Swapping side chains on a nanobody against a PBP domain-containing protein

The surface this nanobody covers is made almost entirely of loops. A proline-rich stretch runs into the start of a strand, flanked by a proline and threonine pair and by a segment near the end of the chain. It belongs to a PBP domain-containing protein from Oceanospirillales, and the sequence shown may be one domain of that protein.

Target sequence: MHPIWRSLPLILLLMLLTRSGALYAEQTQIIAHPGVPVSYLSFQQLKAIFTSKQSVWPTGERISLFVLPASHPLQKAFCAEQMRLYCYQLERSWQRLLYSGFGTPPQQVEDERQLVQKVASTPGAIGFARKDYVDTQIKIIRVR

Starting nanobody sequence: EVQLVESGGGLVQAGGSLRLSCVASGITLSGYDMAWYRQPPGNERDWVATIGDGYTFYADSVKGRFTVSRDNAKNTLYLQMNSLEPEDTATYYCWDQDDQIWGQGTLVTVSS

The central stretch of the target is H33, P34, G35, V36, P37, V38, S39 and Y40. The pair is P58 and T59, and the late segment supplies T136, I138 and K139. Numbering is sequential along each chain and follows no antibody scheme. Every complex described here is a model, and every binding outcome is a prediction drawn from those models.

Each swap is made in the binder, and each mutant is built on the running best and compared with it. That role first falls to the starting nanobody, which the modeling cannot place reliably on the target.

The first mutant changes D to R at position 98, in CDR3. With no dependable starting pose, D98 has no contacts to describe. The mutant scores far above the start and becomes the running best. R98 makes no steady contact with the target, so contacts do not explain the gain. Reversing a charge in this acidic loop may help the loop settle.

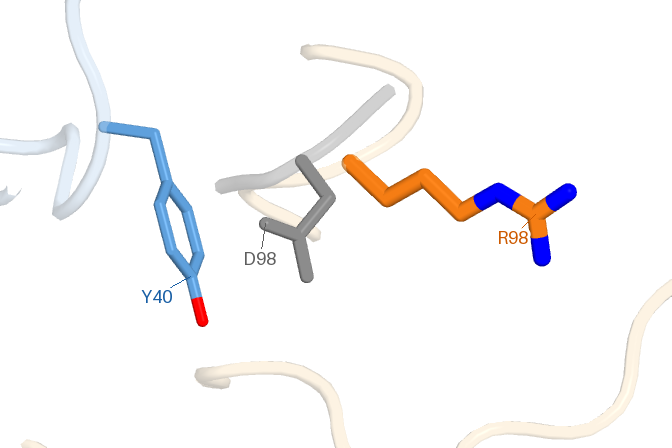
D to R at binder position 98 near target Y40, with the old side chain gray, the new one orange and target residues blue. Here and below, any dashes link polar atoms that lie close in one sampled model; the text follows the consensus of the predictions, so the two can differ.

Next come F to L at position 57, in CDR2, and W to M at position 95, in CDR3. F57 rests against target P34, I138 and K139. W95 lies against target P37, P58 and T59 and hydrogen bonds to the P37 backbone. The predicted effect is strongly negative, and no reliable pose remains. Aromatic faces suit proline rings, so losing them is a plausible cause, though the blame cannot be divided between the swaps.

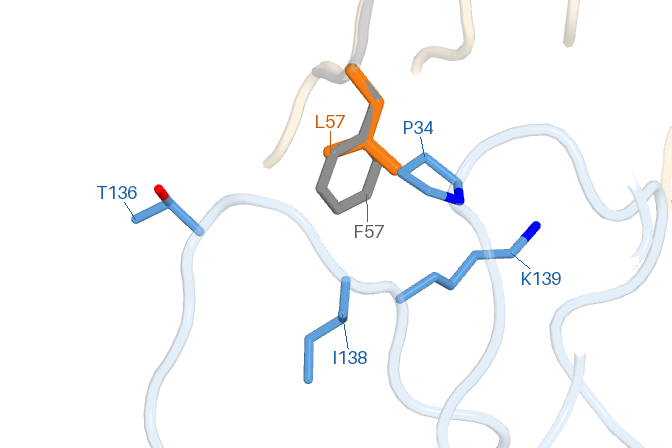
F to L at position 57, laid onto the earlier design's pose, with target P34, T136, I138 and K139.

Another mutant changes D to E at both position 33, in CDR1, and position 53, in CDR2. D33 hydrogen bonds to target S39, while D53 has no steady partner. This pair scores above the running best and is carried forward. E33 packs against target S39 and K139 and forms a salt bridge with the lysine, while E53 stays out of contact. The longer reach of E33 is a likely reason, but neither swap is tested alone.

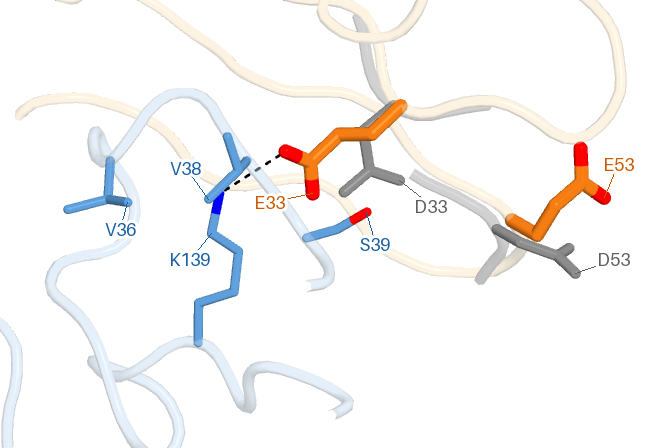
D to E at positions 33 and 53, with target V36, V38, S39 and K139.

Position 32, in CDR1, goes from Y to R. The tyrosine has no steady contact with the target. The predicted effect is negative. Arginine finds no partner either, yet binder E33 stops packing against target S39, and binder Q97 loses its hydrogen bond to the S39 backbone. The swap seems to act indirectly, by disturbing residues that do touch.

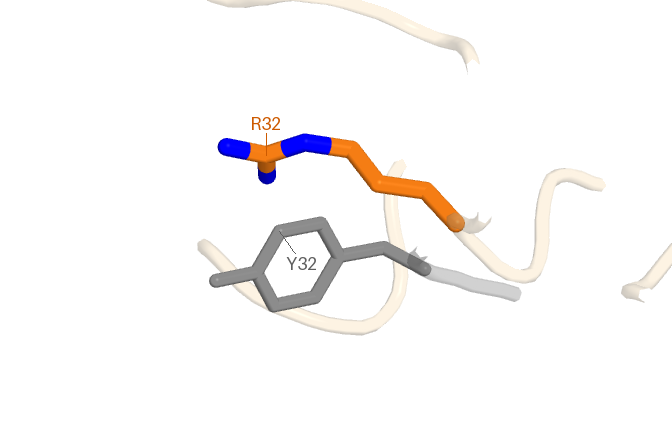
Y to R at position 32, with no target residue close enough to be drawn.

F to Y at position 57 is then paired with Q to P at position 97, in CDR3. F57 sits on target P34, I138 and K139. Q97 packs against target V38 and S39 and hydrogen bonds to both the backbone and side chain of S39. The mutant falls far below the running best and has no trustworthy pose. Proline cannot donate hydrogen bonds and constrains the loop, which could be enough, although the tyrosine may contribute.

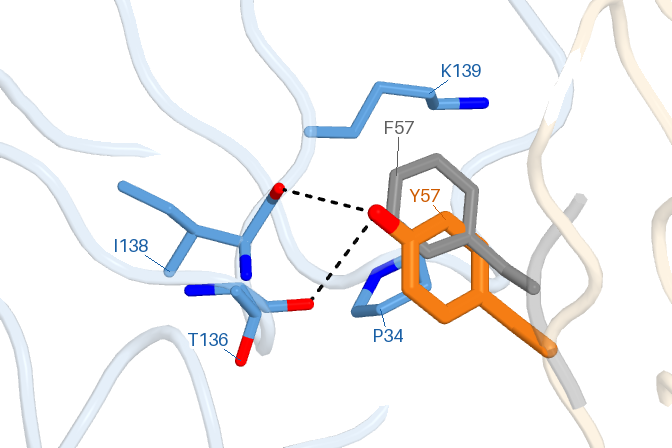
F to Y at position 57, with target P34, T136, I138 and K139.

F to Y at position 57 appears again, now with Q to W at position 100, in CDR3. F57 has the same partners, and Q100 leans on target P58. The predicted effect is large and negative. Y57 keeps P34 and K139 but trades packing on I138 for a hydrogen bond to its backbone. W100 still meets P58, and binder E33 loses its packing on target S39. Either bulkier side chain might shift the fit.

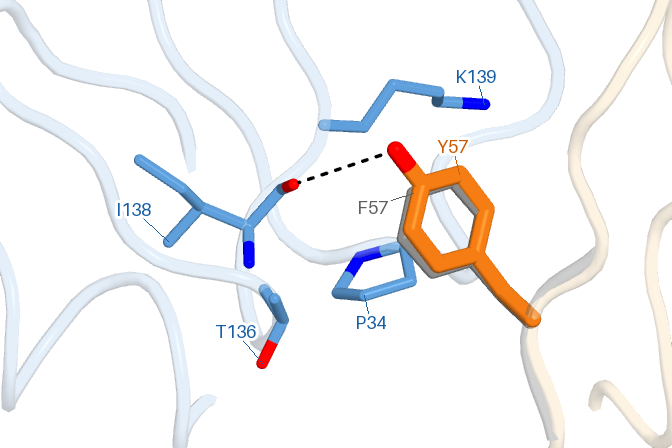
F to Y at position 57 in this mutant, with target P34, T136, I138 and K139.

A single swap, Q to M at position 97, replaces the glutamine that packs on target V38 and S39 and hydrogen bonds to the serine. It scores below the running best. M97 lies against target P37 and V38 without those bonds. Elsewhere, binder E33 exchanges packing on S39 for a hydrogen bond to it, and binder T50 gains one to the target P34 backbone. These apparently do not make up for the lost amide.

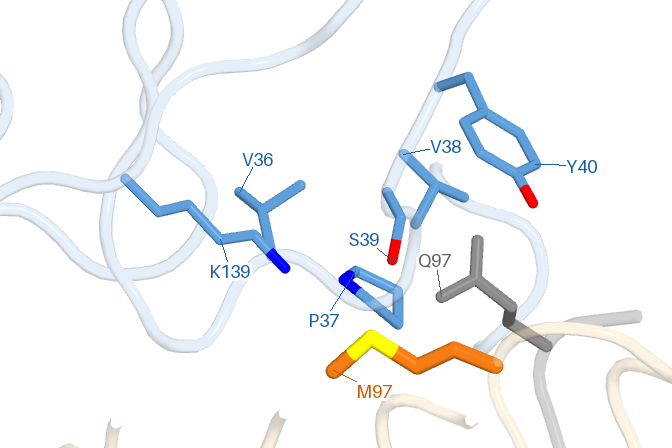
Q to M at position 97, with target V36, P37, V38, S39, Y40 and K139.

The same glutamine, with its hold on target V38 and S39, is next changed from Q to V at position 97. Here the predicted effect is strongly negative. V97 packs against target P37, V38 and S39 but makes no hydrogen bonds. Nonpolar contact seems a poor substitute here, and a branched side chain may also sit awkwardly in the loop.

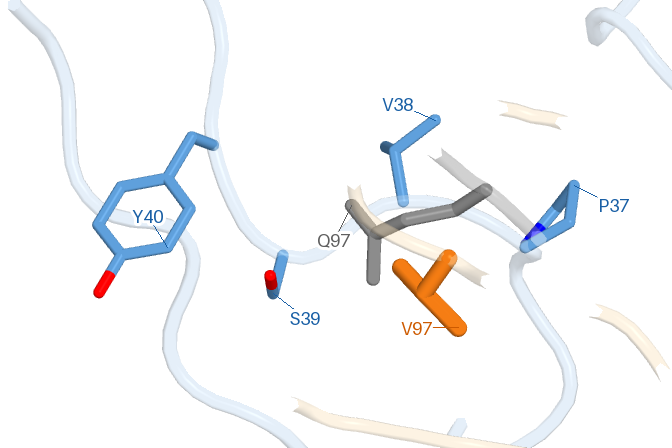
Q to V at position 97, with target P37, V38, S39 and Y40.

Q to M at position 100 alters the residue resting on target P58. The result scores below the running best. M100 rests on P58 too, so the contacts leave the drop unexplained. A polar tip may simply be more comfortable at this spot.

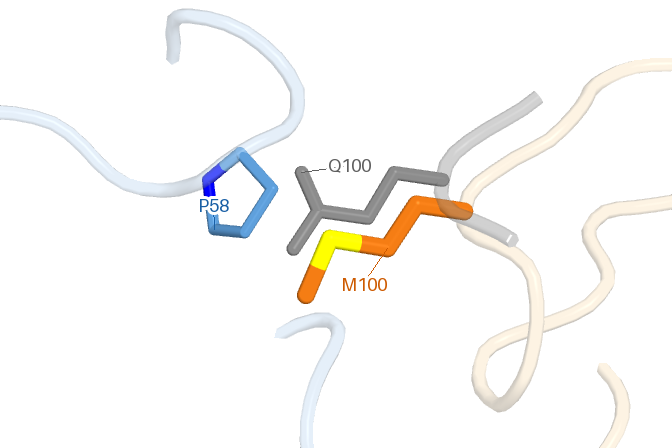
Q to M at position 100, with target P58.

Two CDR2 swaps follow, Y to F at position 55 and F to D at position 57. Y55 only grazes target S39, whereas F57 covers target P34, I138 and K139. The predicted effect is heavily negative, with no dependable pose. Aspartate might seem a partner for K139, but it probably cannot replace a ring against proline and isoleucine. The share due to position 55 is unknown.

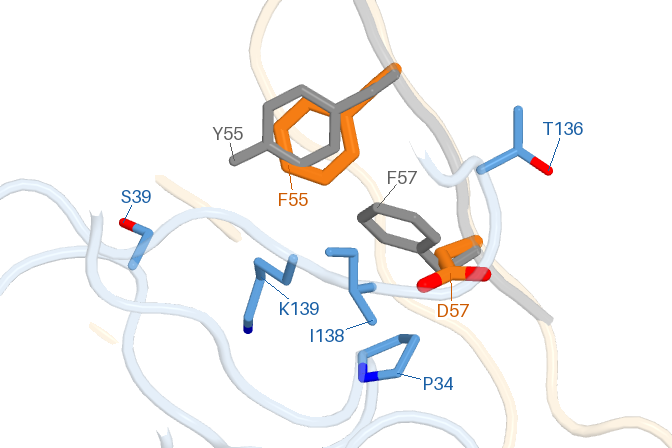
F to D at position 57 and Y to F at position 55, laid onto the earlier design's pose, with target P34, S39, T136, I138 and K139.

The next mutant combines Q to G at position 97 with Q to L at position 100. Q97 holds target V38 and S39, and Q100 touches target P58. It scores below the running best. G97 just brushes target P37 and V38, while L100 stays on P58. The missing bonds to S39 may matter, but both swaps could carry a cost.

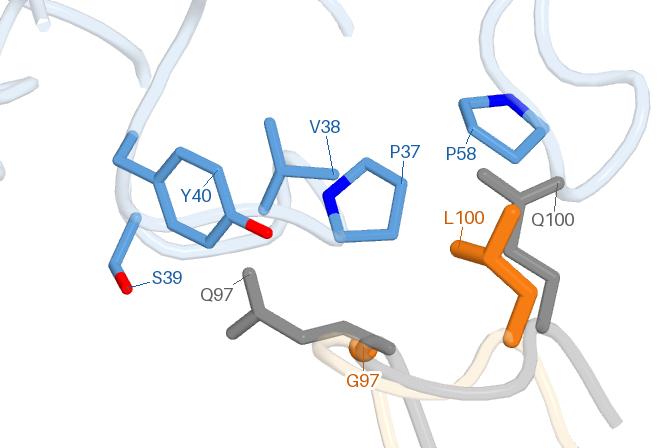
Q to G at position 97 and Q to L at position 100, with target P37, V38, S39, Y40 and P58.

Back in CDR1, Y becomes D at position 32, where the tyrosine has no steady target partner. The predicted effect is positive, and this mutant takes over as the running best. D32 makes no steady contact itself, but binder Q97 now also packs against target Y40. Since arginine here had the opposite effect, charge at this position may influence how the neighboring loops sit.

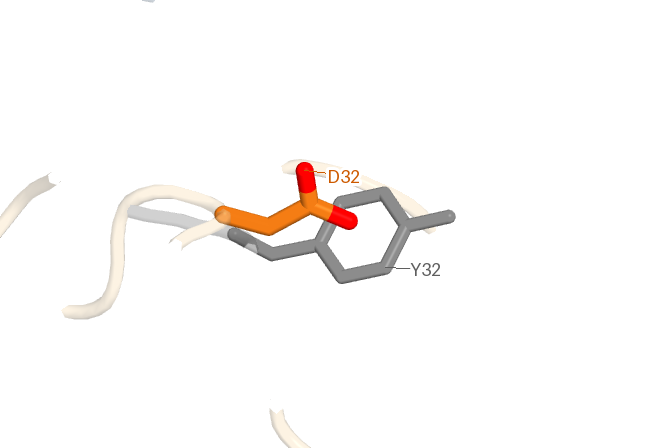
Y to D at position 32, with no target residue close enough to be drawn.

W to Y at position 95 replaces the tryptophan that spans target P37, P58 and T59 and bonds to the P37 backbone. The mutant scores far below the running best and cannot be placed with confidence. Being aromatic is apparently not enough. The site likely needs the breadth of the indole ring and the placement of its NH donor.

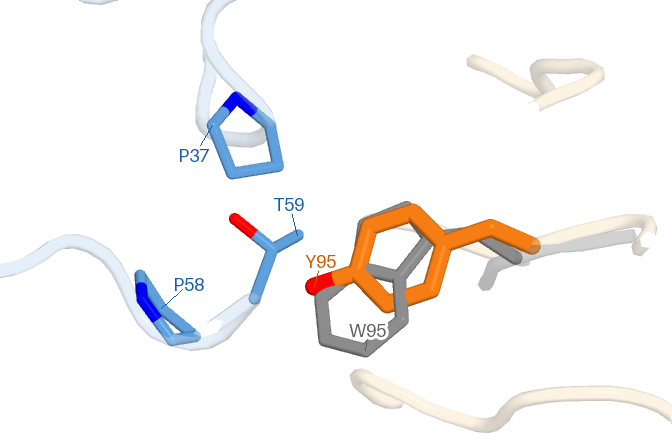
W to Y at position 95, with target P37, P58 and T59.

Q to S at position 97 comes with R to I at position 98. Q97 now packs on target V38, S39 and Y40 and still hydrogen bonds to S39, while R98 lightly touches Y40. Together the swaps have a negative predicted effect. I98 packs against Y40, but S97 only skims target P37, V38 and S39. Serine is polar but probably too short, and losing the arginine may also count.

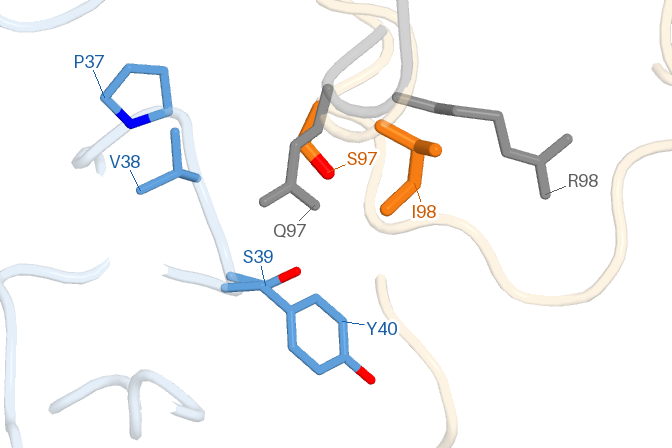
Q to S at position 97 and R to I at position 98, with target P37, V38, S39 and Y40.

E to R at position 33 is made alongside F to L at position 57. E33 packs on target S39 and K139 and pairs with the lysine's charge, and F57 lies on target P34, I138 and K139. This design lands far below the running best, without a credible pose. Arginine would be expected to repel K139, and leucine lacks the flat ring, so either could be responsible.

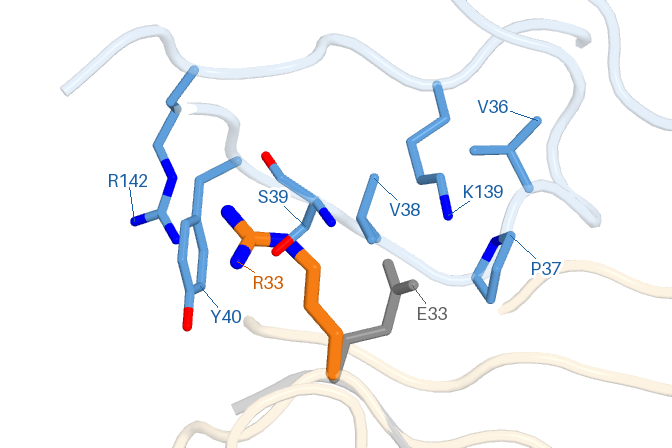
E to R at position 33, laid onto the earlier design's pose, with target V36, P37, V38, S39, Y40, K139 and R142.

Another pair is E to D at position 33 and Q to D at position 97. E33 engages target S39 and K139, and Q97 lies along target V38, S39 and Y40. The predicted effect is sharply negative, although many polar contacts appear. D33 keeps the salt bridge to K139. D97 packs on V38 and hydrogen bonds to the V38 and S39 backbone and the S39 side chain, and binder T50 bonds to the target P34 backbone. The shorter side chains no longer pack on S39, Y40 or K139, which suggests that polar bonds alone are insufficient.

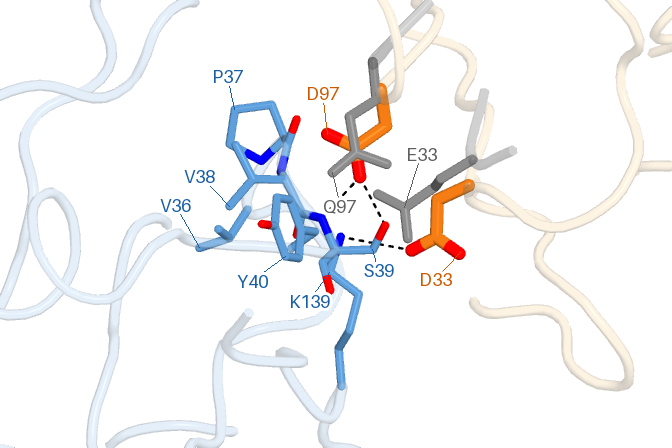
Q to D at position 97 and E to D at position 33, with target V36, P37, V38, S39, Y40 and K139.

E to S at position 33 replaces the glutamate that lies against target S39 and K139 and forms the salt bridge. It scores far below the running best, and the pose becomes uncertain. Serine has neither the charge nor the length of glutamate, and both probably matter.

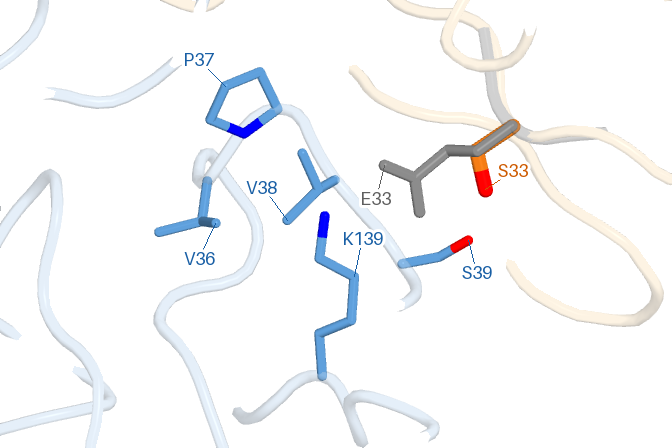
E to S at position 33, laid onto the earlier design's pose, with target V36, P37, V38, S39 and K139.

The best design overall carries Y to D at position 32, D to E at positions 33 and 53, and D to R at position 98. It scores far above the start, and its interface is predicted with confidence.

Final nanobody sequence: EVQLVESGGGLVQAGGSLRLSCVASGITLSGDEMAWYRQPPGNERDWVATIGEGYTFYADSVKGRFTVSRDNAKNTLYLQMNSLEPEDTATYYCWDQRDQIWGQGTLVTVSS

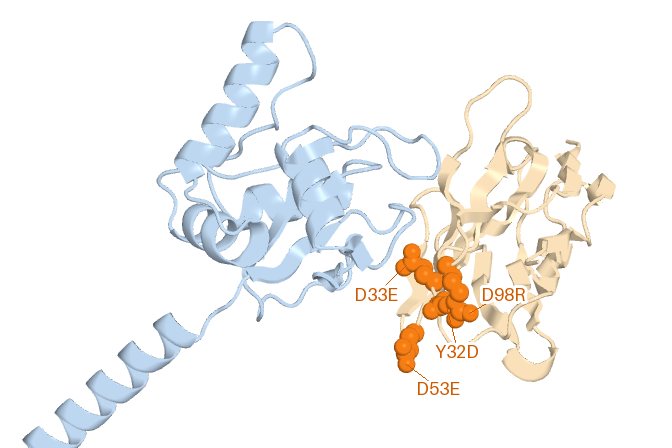
The whole final complex, with the target pale blue, the binder pale orange and side chains that differ from the start as orange spheres.

On this target, the predictions favor aromatic rings against the prolines and long polar side chains around S39 and K139. Binder position 95 favors tryptophan, which bridges target P37, P58 and T59. Position 97 favors glutamine, which combines packing along target V38 to Y40 with hydrogen bonds to S39. Position 33 favors glutamate, reaching target K139. Phenylalanine at 57 covers target P34, I138 and K139, though it is only ever swapped in company, and glutamine at 100 is preferred to methionine against target P58.

The binder's framework completes the modeled interface with residues that are never swapped. Its Y37 hydrogen bonds to the target G35 backbone, its W47 lies on target H33, P34 and G35, and its W102 meets target T59. With little or no direct contact, aspartate at binder position 32 and arginine at 98 are also favored, while glutamate at 53 has no separate evidence.

The predictions argue against shrinking the ring at binder position 95, shortening or removing the acid at 33, putting arginine at 32, and making 97 short or nonpolar. They also give no support to replacing F57, or to adding hydrogen bonds at the expense of close packing.